User: How can a nanobody grip a site that mixes greasy side chains, charges and exposed backbone, spread over a loop, helices and a strand? The target is a bacterial cytidine deaminase.

Target: MLINDKVLLQMANDARKNAYCPYSKFPVGAALLCSDGAVFTGVNVENAVNGLSICAERTAIFKAISEGHHDFVKLAVSCASDACRPCGACRQVIFEHAPEIEILMGNPDGSFVRTTIRDLLPEAFERPG

Starting nanobody: QVQLQESGGGLVQAGGSLRLSCAASGTLYSLNVMGWYRQAPGKEREFVAAIYNDGSTNYADSVKGRFTISRDNAKNTVYLQMNSLKPEDTAVYYCAVLNYNPRRGKSDIYWGQGTQVTVSS

The predicted pose of the binder on its target:
């Protein structure tokens, strides 16, 4: 594929400039690689009611789904923290749509820690049969 | 919109060399990736090489050490130097550009029409 891990993380980092985060002051960007090579980015979009805030990972996933993409290969997340981690709610949404996805947790210097959603959310909730 | 035009294909004997070129026209955003794919008869299109804005490169294992990708940013042109060619390298070679639009938060991939490379034994 044309996209490598470094460029995917760079897309996530560039995207975070568009974050709406007046409450946390903590911009997060995400870049979602689809199996056909398409990339969708997302940023956190906060609300005064915390439960209405949407994380970067969810905005990227929901954008991709709304445009008809369902096969996700890799997700990069960028923020000011080392090994930028999805929050628990985002881990559940990621698992719902891509239980085998690789996740790149970006460092501020442009390097990253590689993991999977299964490692980040062991024994994830699934609806019983 | 981005349009791509490949050139430089042809017939060459095994062990020989060819240089492919691909000129991109249209709007390229600052974050883009230029590269090459190839498709042999009866096979799926496969990745060959990519070059990024910072000059770093990525190659398929089957071409490492034999192929070299480069780009001229002033001309928006990507090159593929193919050395030590083998009959297995026979394929149509497609230029590809991934162009990331930061306003849309989406990438698009553009393809050339392809150029034939035939390596005779």
């Amino acid at each position: 594929m044309l996209i490598n891990d470094k460029v995917l993380l760079q897309m996530a980092n560039d995207a975070r400039k568009n974050a709406y985060c007046p409450y946390s002051k903590f911009p997060v960007g995400a870049a979602l690689l689809c199996s056909d090579g398409a990339v969708f980015t997302g940023v956190n979009v906060e609300n005064a009611v915390n439960g209405l805030s949407i994380c970067a990972e969810r905005t990227a996933i929901f954008k991709a789904i709304s445009e008809g993409h369902h096969d996700f290969v890799k997700l990069a997340v960028s923020c000011a923290s080392d090994a930028c981690r999805p929050c628990g709610a985002c881990r559940q949404v990621i698992f719902e749509h891509a239980p085998e996805i690789e996740i790149l947790m970006g460092n501020p210097d442009g390097s990253f820690v590689r993991t999977t959603i299964r490692d980040l959310l062991p024994e994830a909730f699934e609806r019983p049969g | 919109q981005v349009q791509l035009q490949e050139s430089g294909g042809g017939l060459v004997q095994a062990g020989g060399s060819l240089r492919l070129s691909c000129a991109a026209s249209g709007t390229l955003y600052s974050l883009n990736v230029m590269g090459w794919y190839r498709q042999a008869p009866g096979k799926e299109r496969e990745f060959v090489a990519a070059i990024y804005n910072d000059g770093s490169t990525n190659y398929a294992d089957s071409v490492k050490g034999r192929f070299t990708i480069s780009r001229d940013n002033a001309k928006n042109t990507v090159y593929l130097q193919m050395n030590s060619l083998k009959p297995e390298d026979t394929a149509v070679y497609y230029c590809a550009v991934l162009n990331y639009n930061p306003r849309r938060g989406k990438s698009d991939i553009y393809w050339g029409q392809g150029t034939q490379v035939t390596v005779s034994s």

Model: It has to cover the greasy groups while giving polar ones partners. Structures and outcomes here are computed predictions, with nothing measured in a lab. Numbering runs sequentially along each chain, without an antibody scheme. Each mutant changes the best binder so far, the reference, and is compared with it.

User: CDR3's Leu98 rests against target Ile3. Does Leu98 to Tyr make a better or worse binder?

Model: A worse one, as predicted. Tyr adds target Met11 and Val39 contacts and hydrogen bonds to the Gly37 and Val39 backbone, but its bulk may outweigh them.

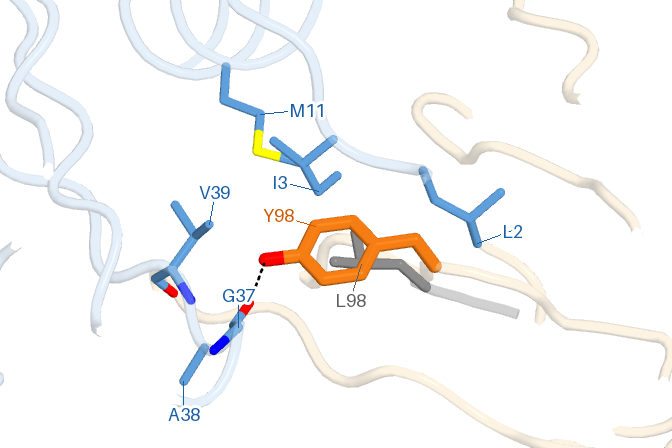
Leu98 (gray) to Tyr (orange), with target Ile3, Met11, Gly37 and Val39 in blue. These views use one predicted model apiece and draw its polar contacts as dashes; some don't hold up in repeat predictions, and the text doesn't count them.

User: Should Leu98 to Phe, at the same Ile3 contact, be avoided?

Model: Yes, predicted binding drops. Phe also reaches target Met11 and Val39, while binder Ala50 leaves target Leu2. Rings seem too large here.

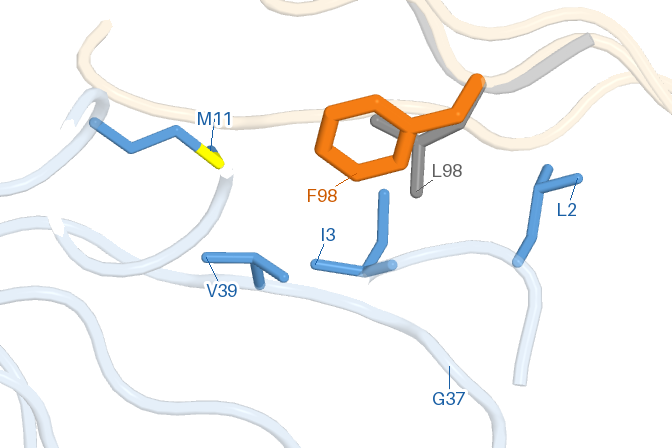
Leu98 to Phe, with target Ile3, Met11 and Val39.

User: CDR3's Tyr100 touches target Met11 and hydrogen-bonds to Thr41. Tighter or looser after Tyr100 to Glu?

Model: Far looser in the prediction, with no reliable placement. Glu probably cannot replace the ring's cover of Met11.

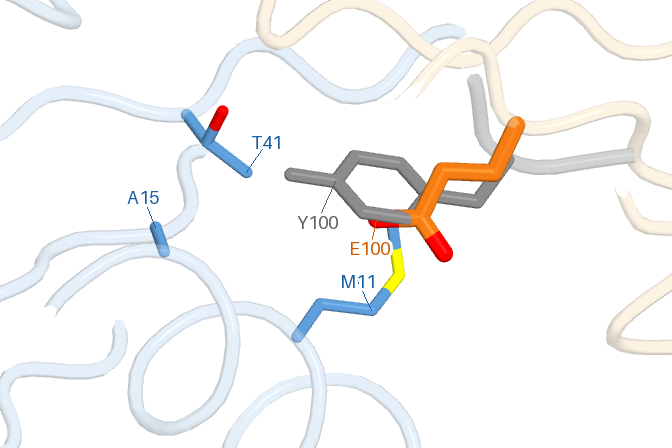
Tyr100 to Glu, with target Met11 and Thr41.

User: CDR1's Gly35 grazes target Leu2. Is Gly35 to Gln better or worse?

Model: Predicted to be worse. Gln meets target Val7 and the binder shifts, its Leu31 leaving target Gln10 and Met11, and its Val33 leaving Leu2. The added side chain probably forces the move.

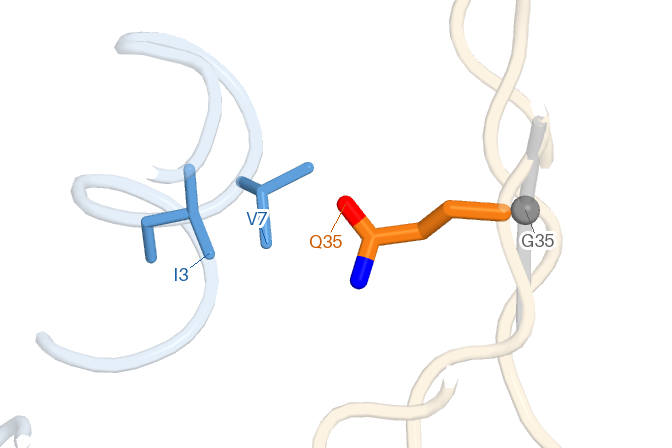
Gly35 to Gln near target Ile3 and Val7, with the old binder overlaid on the new pose.

User: CDR2's Tyr52 touches target Val7 and hydrogen-bonds to Asn4 and the Leu2 backbone. Should Tyr52 to Trp be avoided?

Model: Yes, modelled binding falls. Trp keeps the Val7 contact but loses those bonds, the likely cost of removing the hydroxyl.

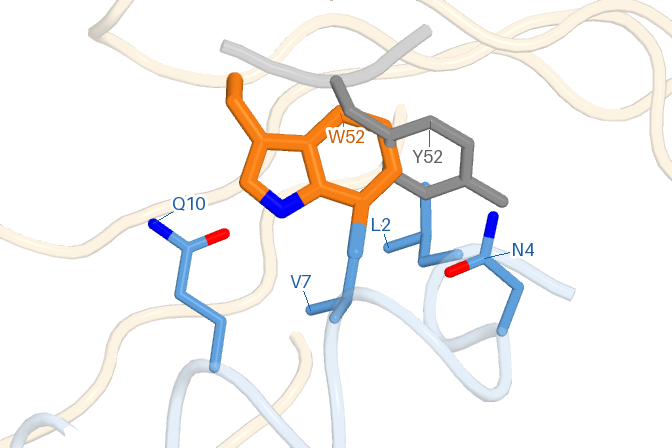
Tyr52 to Trp, with target Leu2, Asn4 and Val7.

User: CDR3's Ile109 brushes target Asp36. Tighter or looser after Ile109 to Thr?

Model: Tighter by prediction, so this becomes the reference. Thr only skims target Leu2, while binder Leu31 gains target Asp14. The benefit may be indirect.

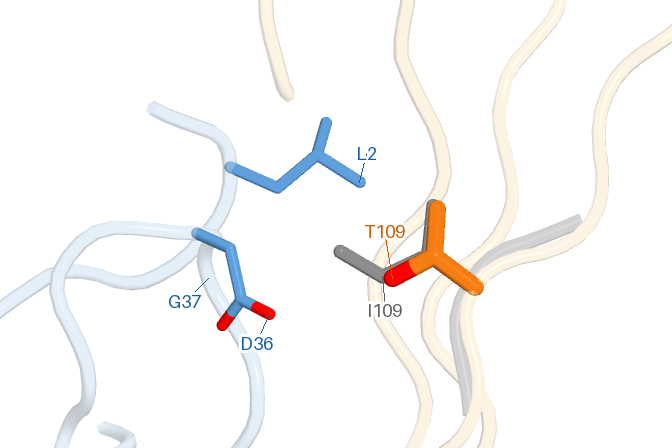
Ile109 to Thr, with target Leu2 and Asp36.

User: CDR3's Ala96 now only just reaches target Leu2. Does Ala96 to Tyr help or hurt?

Model: It hurts predicted binding badly, and no dependable pose emerges. There is probably no room for a ring.

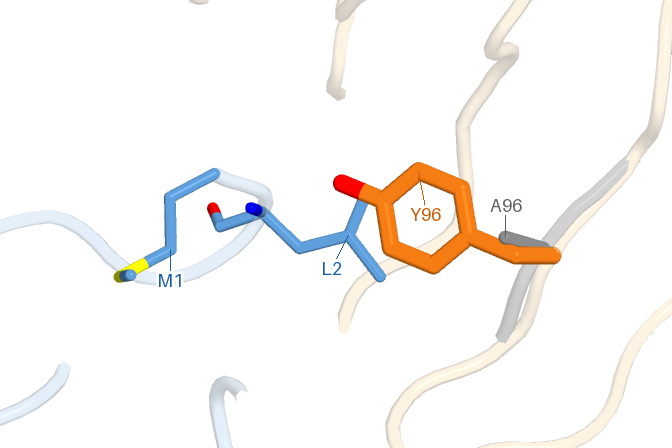
Ala96 to Tyr, overlaid on the earlier pose, with target Met1 and Leu2.

User: CDR3's Lys106 lies against target Phe40 and forms a salt bridge with Glu67. Should Lys106 to Gly be avoided?

Model: Yes, expected binding drops. Gly hardly touches the target strand, and losing both packing and charge pairing is the likely cause.

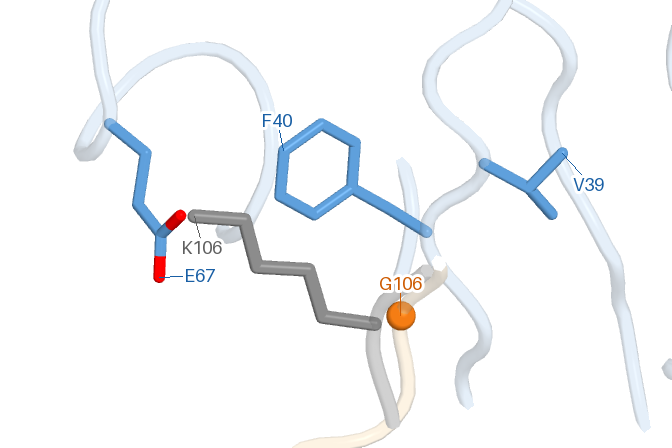
Lys106 to Gly, with target Phe40 and Glu67.

User: CDR2's Asn58 grazes target Met1. Tighter or looser after Asn58 to Asp?

Model: Looser, as modelled. Asp brushes target Asn4. Despite extra packing elsewhere, binder Tyr52 loses its bond to the target's Leu2 backbone, which may explain the drop.

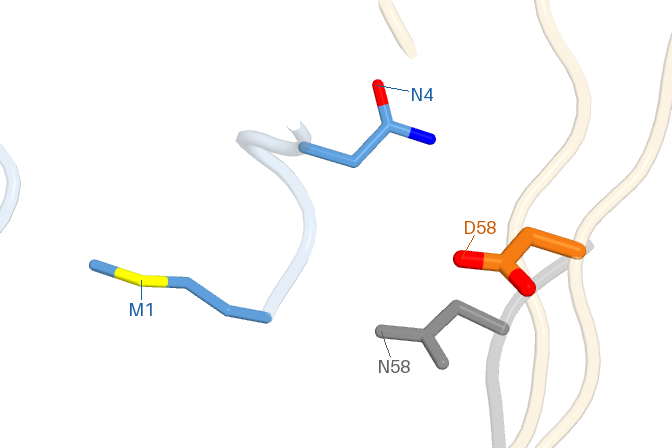
Asn58 to Asp, with target Met1 and Asn4.

User: Back beside target Ile3, does Leu98 to Thr make a better or worse binder?

Model: A better one by prediction, and the new reference. Thr keeps the Ile3 contact. Given how the rings fare, a compact residue may simply fit more easily.

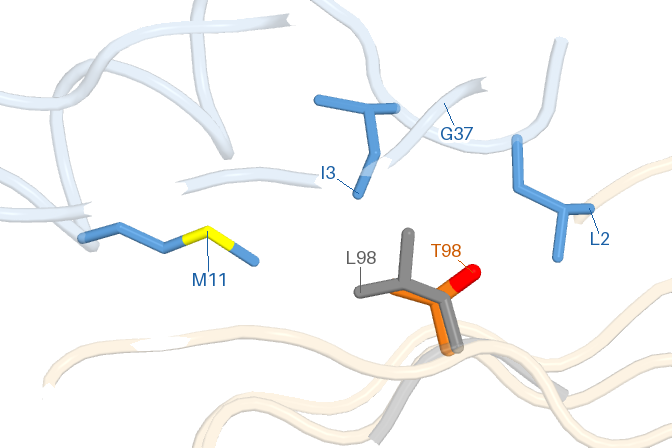
Leu98 to Thr, with target Ile3 and Met11.

User: Should Tyr100 to Phe, against target Met11 and Thr41, be avoided?

Model: Yes, computed binding drops sharply. Phe still touches both but cannot hydrogen-bond to Thr41, which suggests the hydroxyl matters greatly.

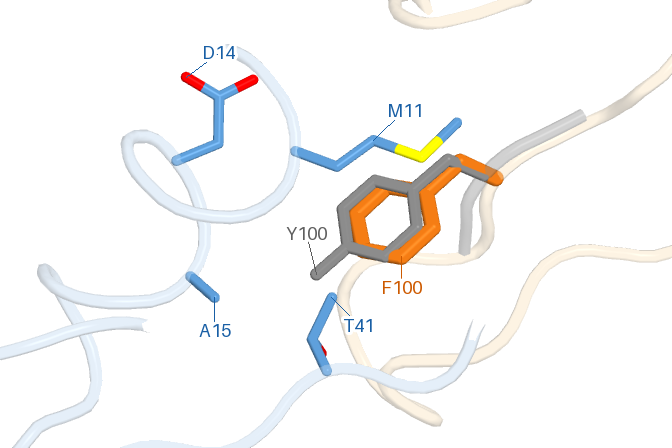
Tyr100 to Phe, with target Met11 and Thr41.

User: CDR3's Ser107 bonds to the target's Val39 backbone through both its backbone and its hydroxyl. Tighter or looser after Ser107 to Glu?

Model: Predicted far looser, without a trustworthy pose. A long, charged side chain may disrupt the backbone pairing.

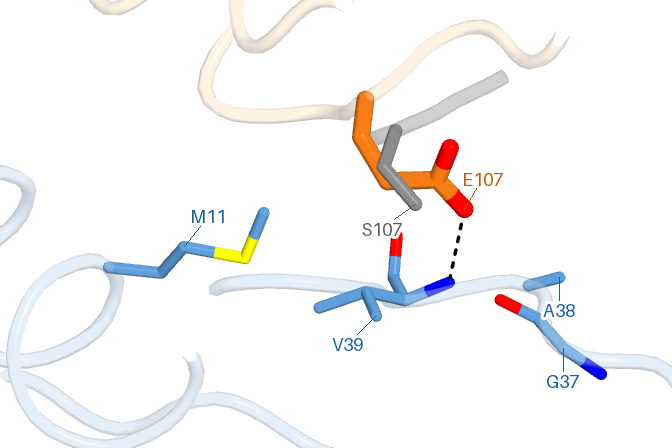
Ser107 to Glu, with target Met11 and Val39.

User: Is Ala96 to Leu, at that faint contact with target Leu2, better or worse?

Model: Far worse in the prediction. Leu does pack against Leu2, so contacts alone don't explain it. As with Tyr, crowding is plausible.

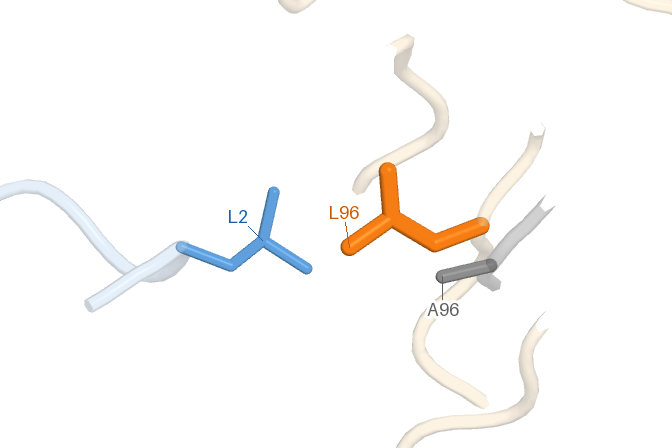
Ala96 to Leu, with target Leu2.

User: Lys106 still engages target Phe40 and Glu67. Should Lys106 to Gly be avoided in the current reference?

Model: Yes, predicted binding falls steeply this time. Both interactions go, and binder Ser107 stops packing against target Val39, perhaps because the loop slackens.

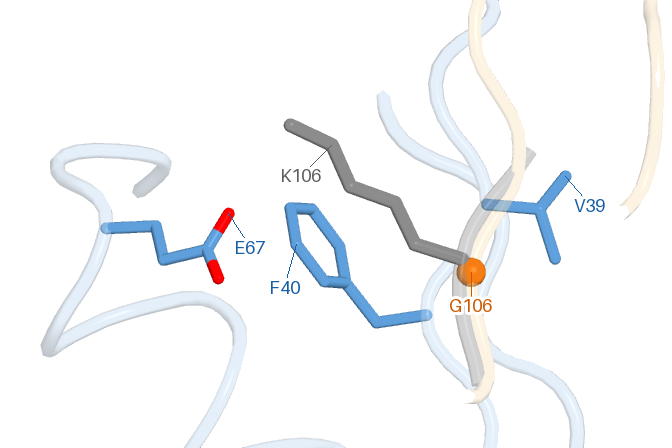
Lys106 to Gly, with target Val39, Phe40 and Glu67.

User: Tighter or looser after Tyr100 to Trp, at the contact with target Met11 and Thr41?

Model: Much looser, as computed. Trp additionally covers target Asp14 and Ala15, but that apparently cannot replace the lost Thr41 hydrogen bond.

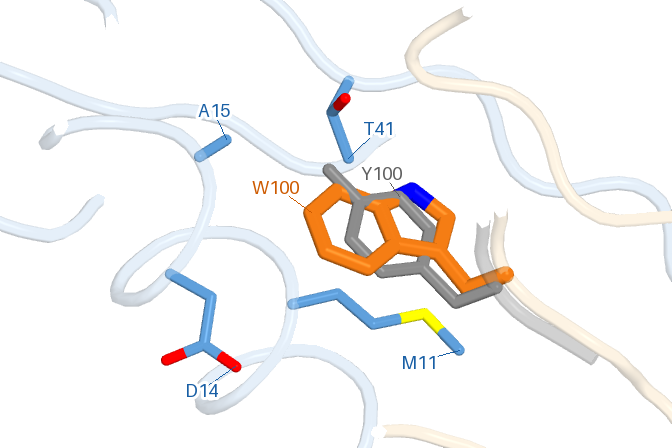
Tyr100 to Trp, with target Met11, Asp14, Ala15 and Thr41.

User: Where Gly35 skims target Leu2, does Gly35 to Leu make a better or worse binder?

Model: A far worse one is predicted, with no reliable placement. Since polar Gln also hurts, space is the likely limit.

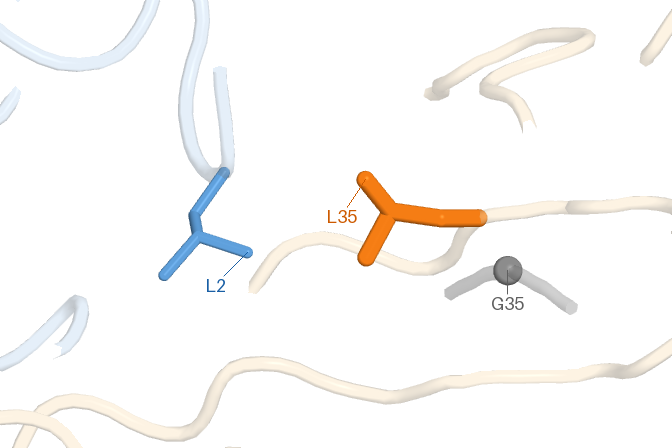
Gly35 to Leu, with target Leu2.

User: The backbone of CDR3's Arg104 hydrogen-bonds to target Lys63. Should Arg104 to Gln be avoided?

Model: Not necessarily; it's predicted to be neutral, and the reference keeps Arg. The bond survives, presumably because it needs no particular side chain.

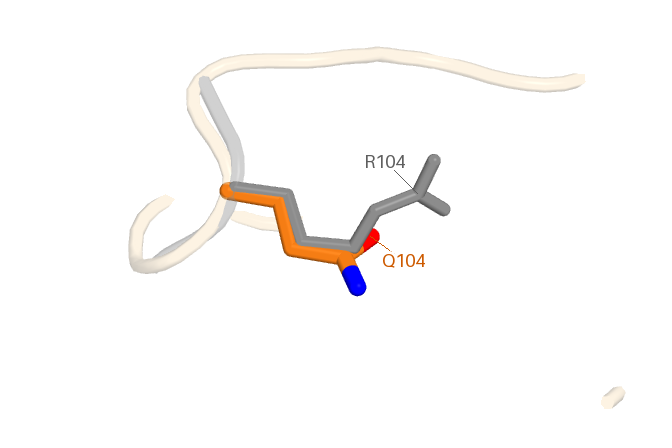
Arg104 to Gln, with no target residue near enough to draw.

User: Tighter or looser after Ser107 to Ala, where the hydroxyl bonds to target Val39?

Model: Tighter by prediction, and the change is kept. Ala gives up that bond, retains the backbone pairing and adds contact with target Met11. A small nonpolar group seems to suit this greasy spot.

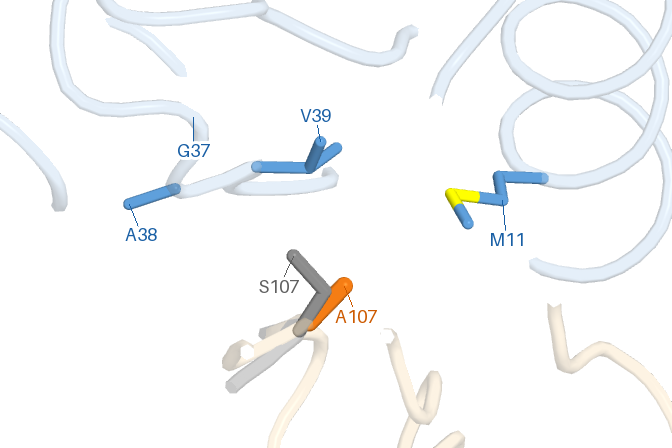
Ser107 to Ala, with target Met11 and Val39.

User: Which design is best overall?

Model: The one combining Ile109 to Thr, Leu98 to Thr and Ser107 to Ala. It is predicted to be far better than the start, with a confidently modelled interface.

Final nanobody: QVQLQESGGGLVQAGGSLRLSCAASGTLYSLNVMGWYRQAPGKEREFVAAIYNDGSTNYADSVKGRFTISRDNAKNTVYLQMNSLKPEDTAVYYCAVTNYNPRRGKADTYWGQGTQVTVSS

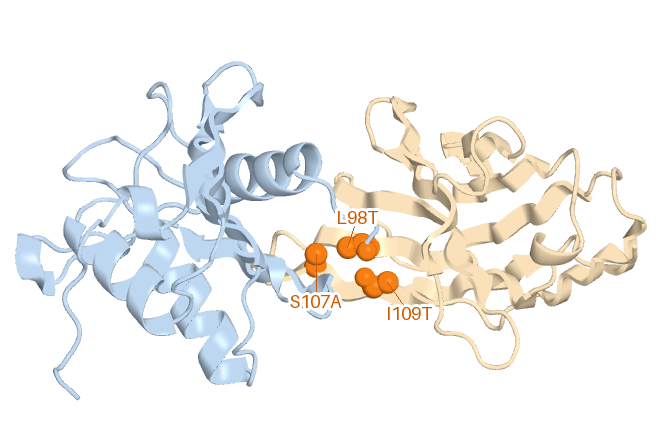
The final complex, with the target pale blue, the binder pale orange and changed side chains as orange spheres.

User: What does this target want from a binder?

Model: The predictions favor a CDR3 whose Gly105 and Ala107 pair backbones with target Thr41 and Val39. Around that pairing, they favor Tyr100 with its hydroxyl on target Thr41, and Lys106 spanning target Phe40 and Glu67. At the target's N-terminus, binder Tyr52 is preferred over Trp, and binder Val33, Tyr37 and Phe47 surround target Leu2, though those three are untested.

Compact residues are favored at binder positions 35 (Gly), 96 (Ala), 98 (Thr), 107 (Ala) and 109 (Thr), while 104 tolerates Gln. The predictions argue against bulk at 35, 96 and 98, acidic replacements at 58, 100 and 107, and trading the hydrogen bonds of Tyr52 or Tyr100 for a larger ring.